Engineer: What is the target, and where does the binder sit?

Analyst: It is an HPr domain-containing protein from Thermococcus. The binder, a 66-residue minibinder, lies against a mostly helical patch. The structures and effects we discuss are all computational predictions of the interface, and none is measured.

Engineer: Here is the target sequence: MKIRKKVVVKNPEGLHARPASELVKALLGVSSEVYIVYKGMKANAKSILNILSLGVDPGAEVEVIVSGEDAEKVIEIVEGILDGEAKK

And here is the starting binder: MSFEVFYEIAYDVLEYLRELREESGDDEETEKLVDKIFDEFKDYFERNFRDEEDEEEFEELFERFR

A model of the two together, with the target as the first chain:
Amino acid sequence: MKIRKKVVVKNPEGLHARPASELVKALLGVSSEVYIVYKGMKANAKSILNILSLGVDPGAEVEVIVSGEDAEKVIEIVEGILDGEAKK
Amino acid sequence: MSFEVFYEIAYDVLEYLRELREESGDDEETEKLVDKIFDEFKDYFERNFRDEEDEEEFEELFERFR
Repeated sequence: MKIRKKVVVKNPEGLHARPASELVKALLGVSSEVYIVYKGMKANAKSILNILSLGVDPGAEVEVIVSGEDAEKVIEIVEGILDGEAKK
Repeated sequence: MSFEVFYEIAYDVLEYLRELREESGDDEETEKLVDKIFDEFKDYFERNFRDEEDEEEFEELFERFR
């Protein structure tokens, strides 16, 4: 099962060290493949260096691609991290 | 990617991991995250940088984290 969804990164600092680390942490036990696409660059969301190399600005839109049995659950987890981190 | 950019990224991530570790204590999930990220930084460094000065800075960064 493969899901693609466009997500706005609402964190006021963008997708930097803290939210990127939280994303890797959330995916530690996940068998689904997870990618983030930004400006034509595709990053493995399980790789901290891949994520940070994208240089995603605050308020930017990225595409999240999840492939696996739990794709619906995993995409919601990823969206929550990208969307909700800044509100704390 | 240049060593200077890599070092900045690694420094920022390791500082966050230090804070997380201090807050979590002996949390197994936190240590799994630390191990994964350490391995990734080490593998990337070994594949991309050969300068002894860069190696010394990289090793010093990890020692500060411990």

How do they meet?

Analyst: The target offers one stretch from H16 to L28 and another from K46 to S53. On the binder's first helix, F6 touches target L49, I9 touches L52, V13 meets A17 and I48, and Y16 meets R18 and S21. On its second helix, E29, L33 and K36 cover the area around target V24 and K25, while I37, E40, F41 and Y44 gather around I48 and L49.

Engineer: Each step changes the parent, our best binder so far. Take E29V with E40S. Binder E29 rests against target K25. E40 touches S47 and L49, and hydrogen-bonds to S47 and the backbone of I48 and L49.

Analyst: The predicted effect is negative, so the parent stays. V29 still meets K25, but S40 only grazes I48 and L49, and binder K36 loses its bond to the target's K46 backbone. Serine is probably too short to replace glutamate's hydrogen bonds, though the two swaps aren't separated.

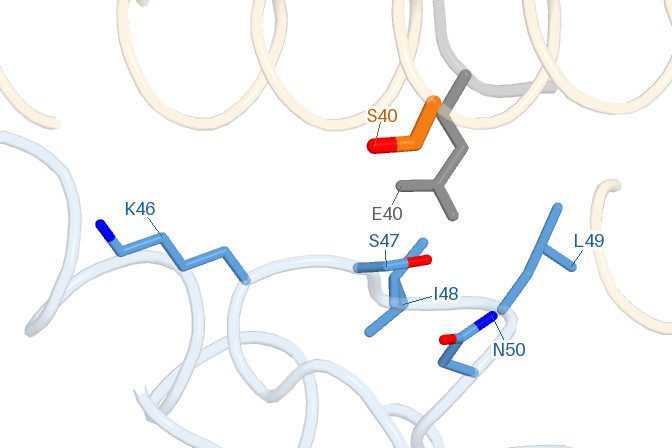
E40S is shown near target S47, I48 and L49, with the old side chain gray, the new one orange and target residues blue. Throughout, dashed lines are the polar contacts of just the one model drawn; the text counts only contacts that most of the models share.

Engineer: What about Y16R, K32Q, K36R and E40D? Y16 lies on target R18 and S21, and K32 brushes L28. K36 touches V24 and L28 and bonds to the K46 backbone, while E40 has its bonds at S47 to L49.

Analyst: Strongly negative, with no reliable binding pose predicted. Aspartate may fall short of glutamate's partners, and arginine at 16 could repel target R18, but the cause could lie with any of the four.

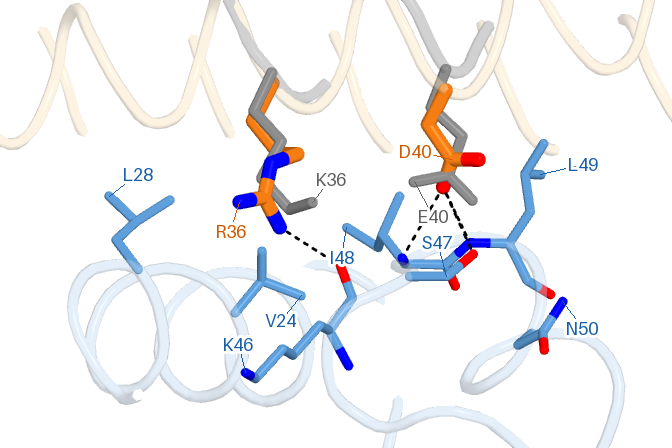
E40D and K36R are shown with target V24, L28 and K46 to N50.

Engineer: And I9F with D35S? I9 sits against target L52, and D35 has no lasting target contact.

Analyst: Here the predicted effect is positive, and both swaps enter the parent. F9 still meets L52, and S35 makes no steady contact. The larger ring plausibly covers that hydrophobic surface better, although D35S may contribute.

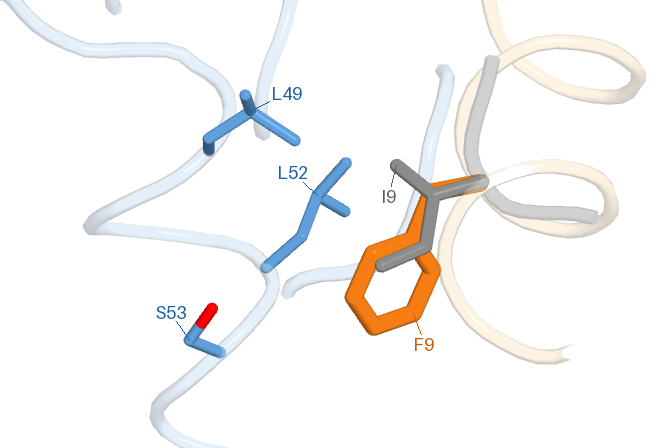
I9F is shown beside target L49, L52 and S53.

Engineer: R50K changes a binder loop residue with no steady hold on the target. Does it matter?

Analyst: The predicted effect is neutral, so R50 stays. Lysine keeps the charge and likewise finds no partner.

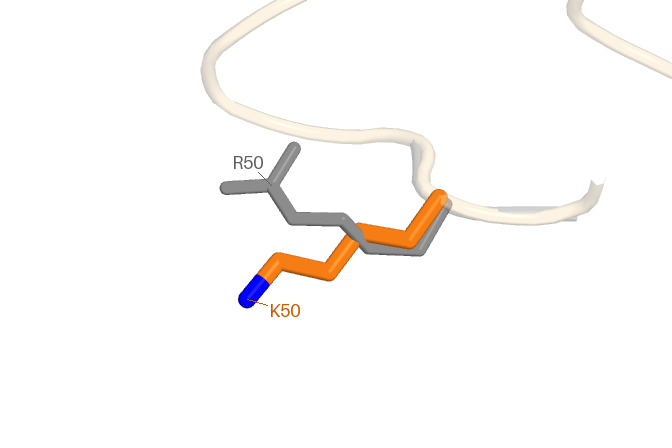
R50K is shown with no target residue near enough to draw.

Engineer: Consider K36N with E40R. K36 touches target V24 and bonds to the K46 backbone. E40 both touches and bonds to S47, I48 and L49.

Analyst: The pair has a large negative effect, and the prediction settles on no convincing complex. Backbone NH groups need a hydrogen-bond acceptor, which glutamate supplies and arginine's side chain cannot. That may explain it, though shortening K36 could matter too.

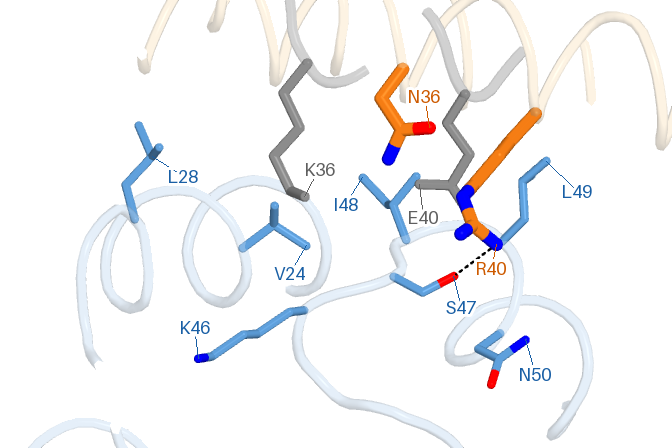
E40R and K36N are shown with target V24, L28 and K46 to N50.

Engineer: How about E29A and E40V, replacing the glutamates at target K25 and at S47 to L49?

Analyst: Sharply negative in the prediction, which leaves the binder's placement uncertain. Valine's side chain cannot hydrogen-bond, and alanine offers K25 little surface, so both could contribute.

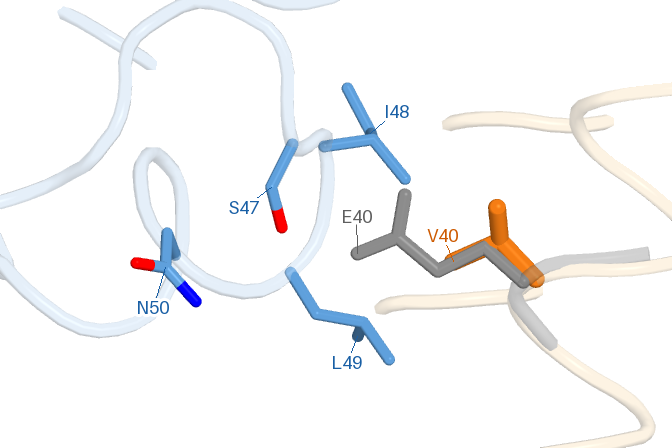
E40V, laid onto the earlier design's pose, is shown with target S47 to N50.

Engineer: Now S24K, V34I, K36V and F62L. Of these binder residues, only K36 holds steady contacts, with target V24 and the K46 backbone.

Analyst: Their predicted effect is positive, and all four carry forward. V36 just skims L28, binder K32 now rests on L28, and positions 34 and 62 still have no steady contact. Binder K24 comes near target K25, a pairing of like charges. Better packing around L28 or within the binder may outweigh that, but no single swap can be credited. The K46 bond appears dispensable.

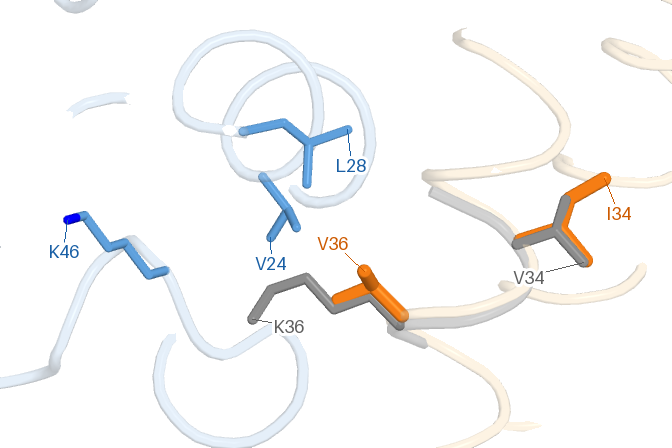
K36V and V34I are shown with target V24, L28 and K46.

Engineer: What of E22R and E55K, on the binder's first and third helices? Neither glutamate engages the target.

Analyst: The predicted effect is negligible, and the parent is unchanged. Neither new residue engages it either, which probably explains why reversing both charges matters so little.

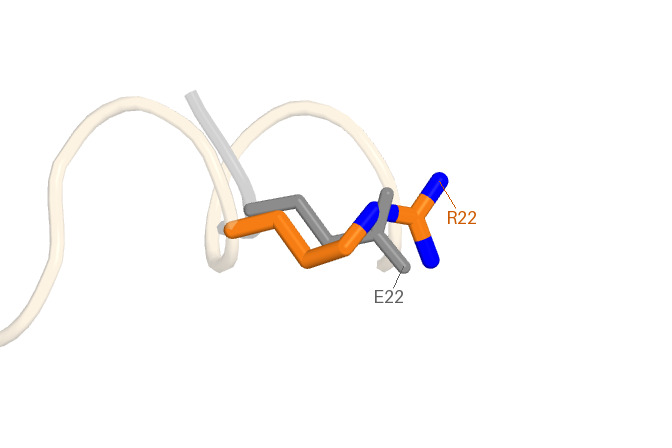
E22R is shown with no target residue in drawing range.

Engineer: Take Y16K with F41L. In this parent, Y16 touches target R18, S21 and E22 and hydrogen-bonds to E22. F41 lies against I48 and L49.

Analyst: A strongly negative effect is predicted, without a dependable pose. Lysine gives up a broad ring and puts positive charge near R18, while leucine may cover the hydrophobic pair less fully. Either loss could be responsible.

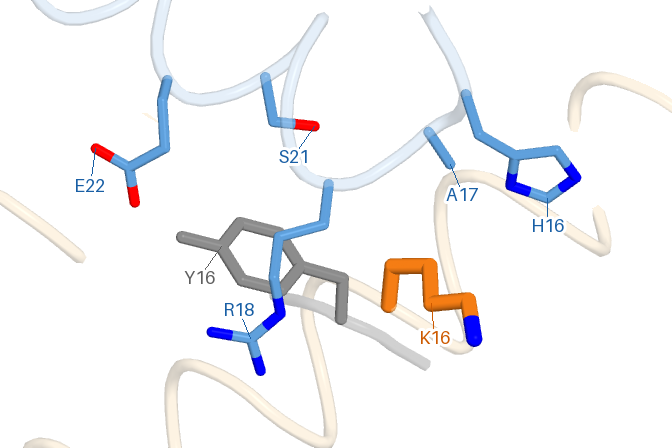
Y16K is shown with target H16, A17, R18, S21 and E22.

Engineer: And Y16N with E40L? That replaces the tyrosine bonded to target E22 and the glutamate bonded at S47 to L49.

Analyst: The model cannot place this binder with confidence, and the effect is heavily negative. Asparagine probably cannot span the tyrosine's contacts, and leucine has no polar group to take over the glutamate's bonds.

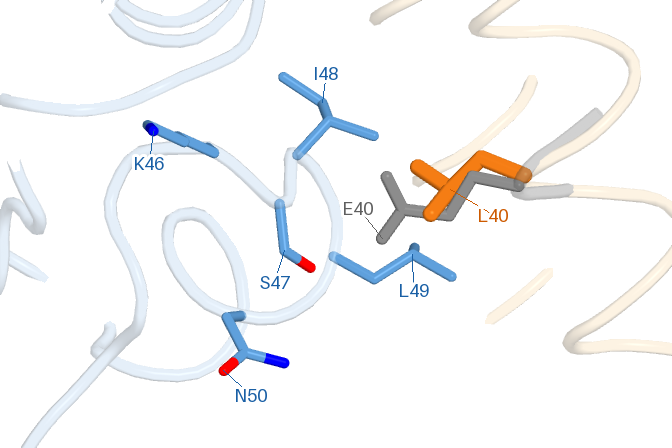
E40L, overlaid on the earlier design's pose, is shown with target K46 to N50.

Engineer: What happens with E29I and T30V? E29 leans on target K25, while T30 has no steady contact.

Analyst: The prediction shows a positive effect, and both join the parent. I29 keeps the K25 contact, V30 makes none, and binder K24 is no longer close to K25. Isoleucine may suit the hydrocarbon stem of the target's lysine, and easing the repulsion may help. The earlier valine and alanine at 29 came with E40 swaps, so they don't contradict this.

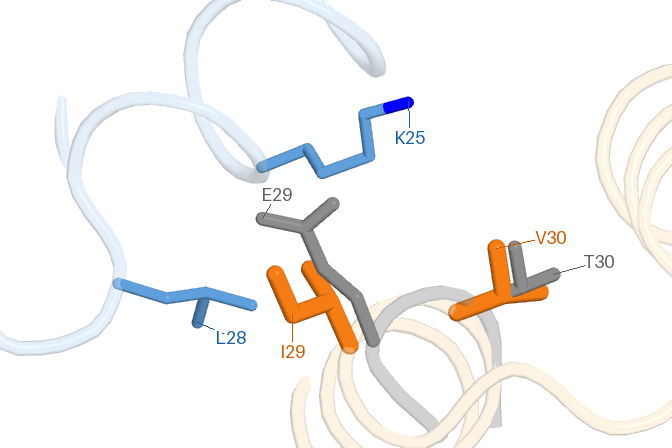
E29I and T30V are shown with target K25 and L28.

Engineer: Consider F6Y and Y16P. F6 touches target L49, and Y16 spans R18, S21 and E22.

Analyst: The predicted effect is negative, and large. Neither new residue keeps a steady target contact. Proline removes the ring and likely distorts the first helix, which could also dislodge position 6, so tyrosine there can't be judged alone.

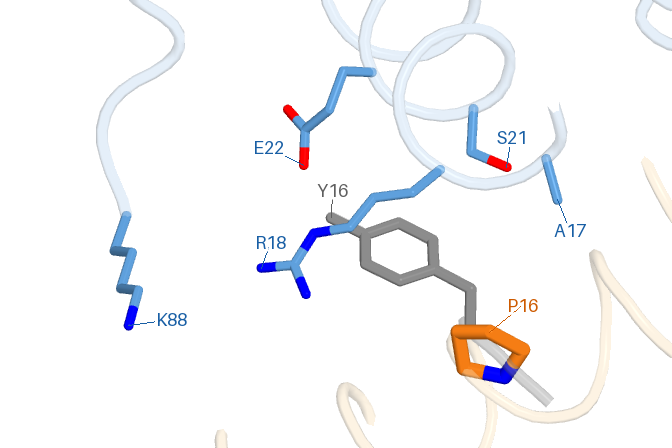
Y16P is shown with target A17, R18, S21, E22 and K88.

Engineer: How does E53D fare, on the binder's third helix, with no regular target contact?

Analyst: It has essentially no predicted effect and isn't kept. Aspartate preserves the charge and also stays clear of the target.

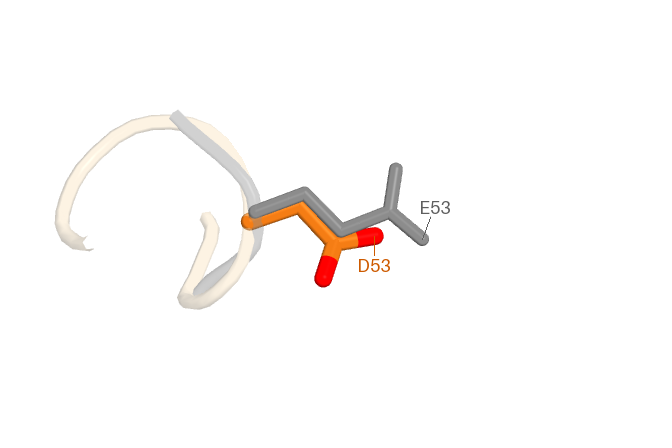
E53D is shown without any target residue close enough to include.

Engineer: And D12E with F41E? D12 grazes target A17, and F41 covers I48 and L49.

Analyst: Strongly negative, with no trustworthy pose predicted. Putting a charge against two hydrophobic side chains is the likelier cause, though the milder D12E isn't cleared.

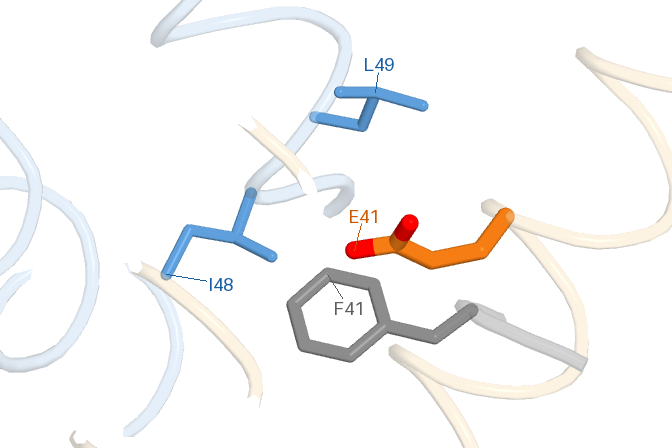
F41E is shown against target I48 and L49.

Engineer: What about E40L alone, where glutamate bonds to target S47 and the I48 and L49 backbone?

Analyst: By itself it has a large negative effect, and the predicted pose becomes unreliable. This isolates position 40. Even beside hydrophobic I48 and L49, leucine doesn't substitute, most likely because it leaves the target's polar groups without a partner.

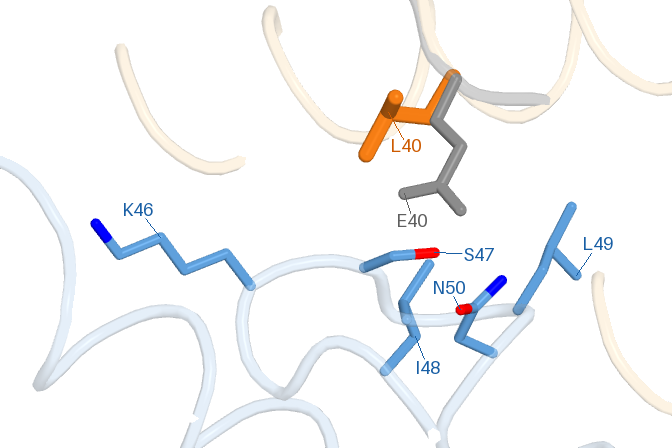
E40L is shown on the earlier design's pose, with target K46 to N50.

Engineer: Then F38R, on the second helix, where the phenylalanine has no steady target contact?

Analyst: This swap has a positive predicted effect and enters the parent. R38 has no steady contact either, so the contacts don't explain the gain.

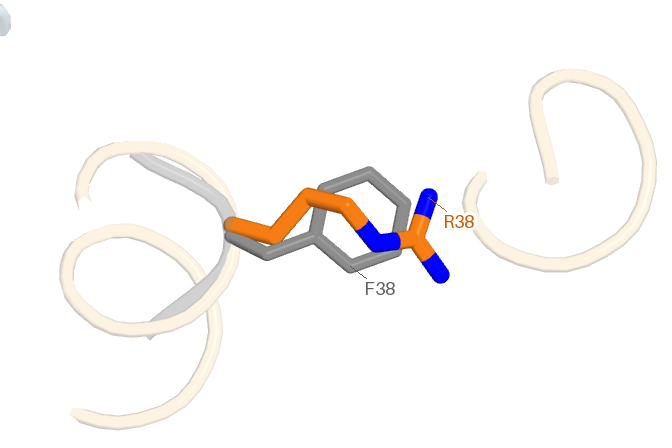
F38R is shown with no target residue near enough to appear.

Engineer: Take F9S with D12Y. F9 now lies across target L49, L52 and S53, and D12 touches H16.

Analyst: The effect comes out negative in the prediction, so neither stays. S9 scarcely reaches L52, and Y12 only brushes A17 instead of meeting H16. This fits a preference for hydrophobic bulk at 9, though losing the H16 contact may also count.

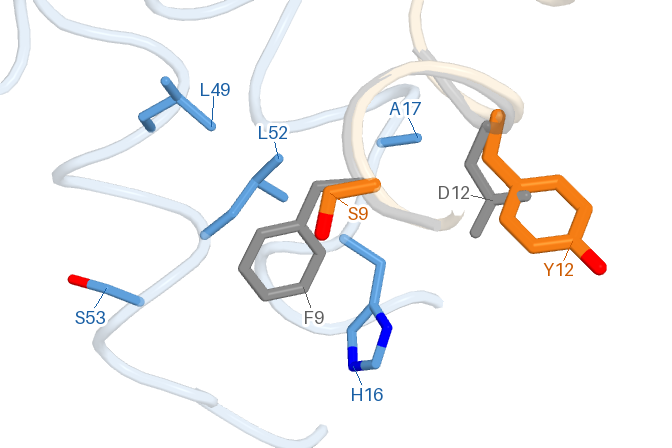
F9S and D12Y are shown with target H16, A17, L49, L52 and S53.

Engineer: And D39A with R50K, on the second helix and the loop, both without steady target contacts?

Analyst: The predicted effect is about nil, and the parent stands. Neither replacement gains a contact, consistent with little role at the interface.

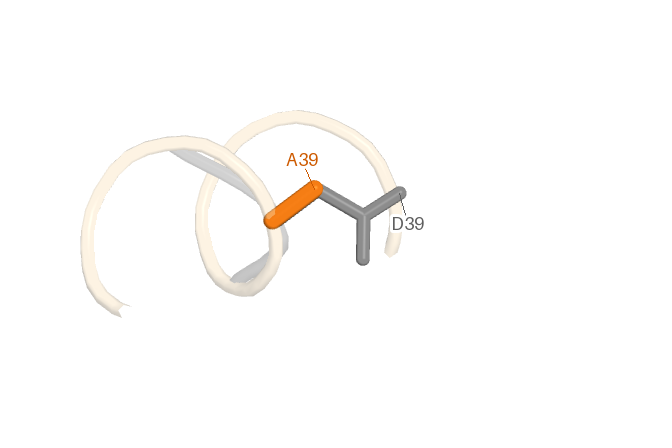
D39A is shown with no target residue close enough to draw.

Engineer: Which design comes out best overall?

Analyst: The one carrying I9F, S24K, E29I, T30V, V34I, D35S, K36V, F38R and F62L. It is predicted to be far better than the start, with a confidently modelled interface.

Its sequence is: MSFEVFYEFAYDVLEYLRELREEKGDDEIVEKLISVIRDEFKDYFERNFRDEEDEEEFEELLERFR

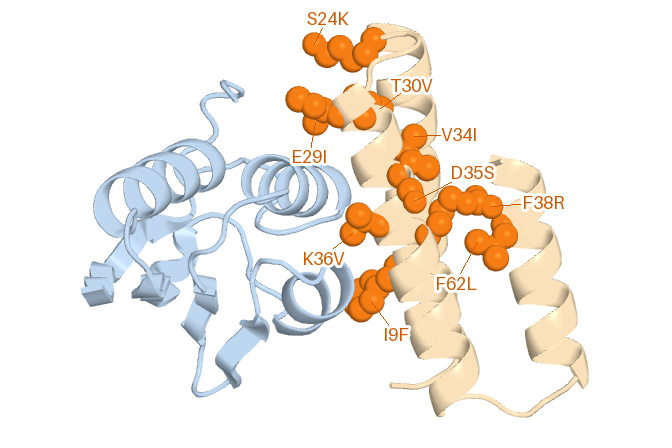
The final complex is shown with the target pale blue, the binder pale orange and side chains that differ from the start as orange spheres.

Engineer: So what does this target want from a binder?

Analyst: The predictions favor glutamate at binder position 40, reaching target S47 and the I48 and L49 backbone. Around it, they favor hydrophobic cover for I48, L49 and L52 from F6, F9, V13, I37, F41 and Y44, although V13, I37 and Y44 are never varied. Along the other stretch, the best design has D12 at target H16, Y16 across R18, S21 and E22, I29 at K25, and K32 and L33 at L28.

They argue most clearly against replacing E40. They also disfavor a small polar residue at 9, proline in the first helix, and giving up the rings at 16 or 41, especially for a charge, though that evidence comes from combined swaps.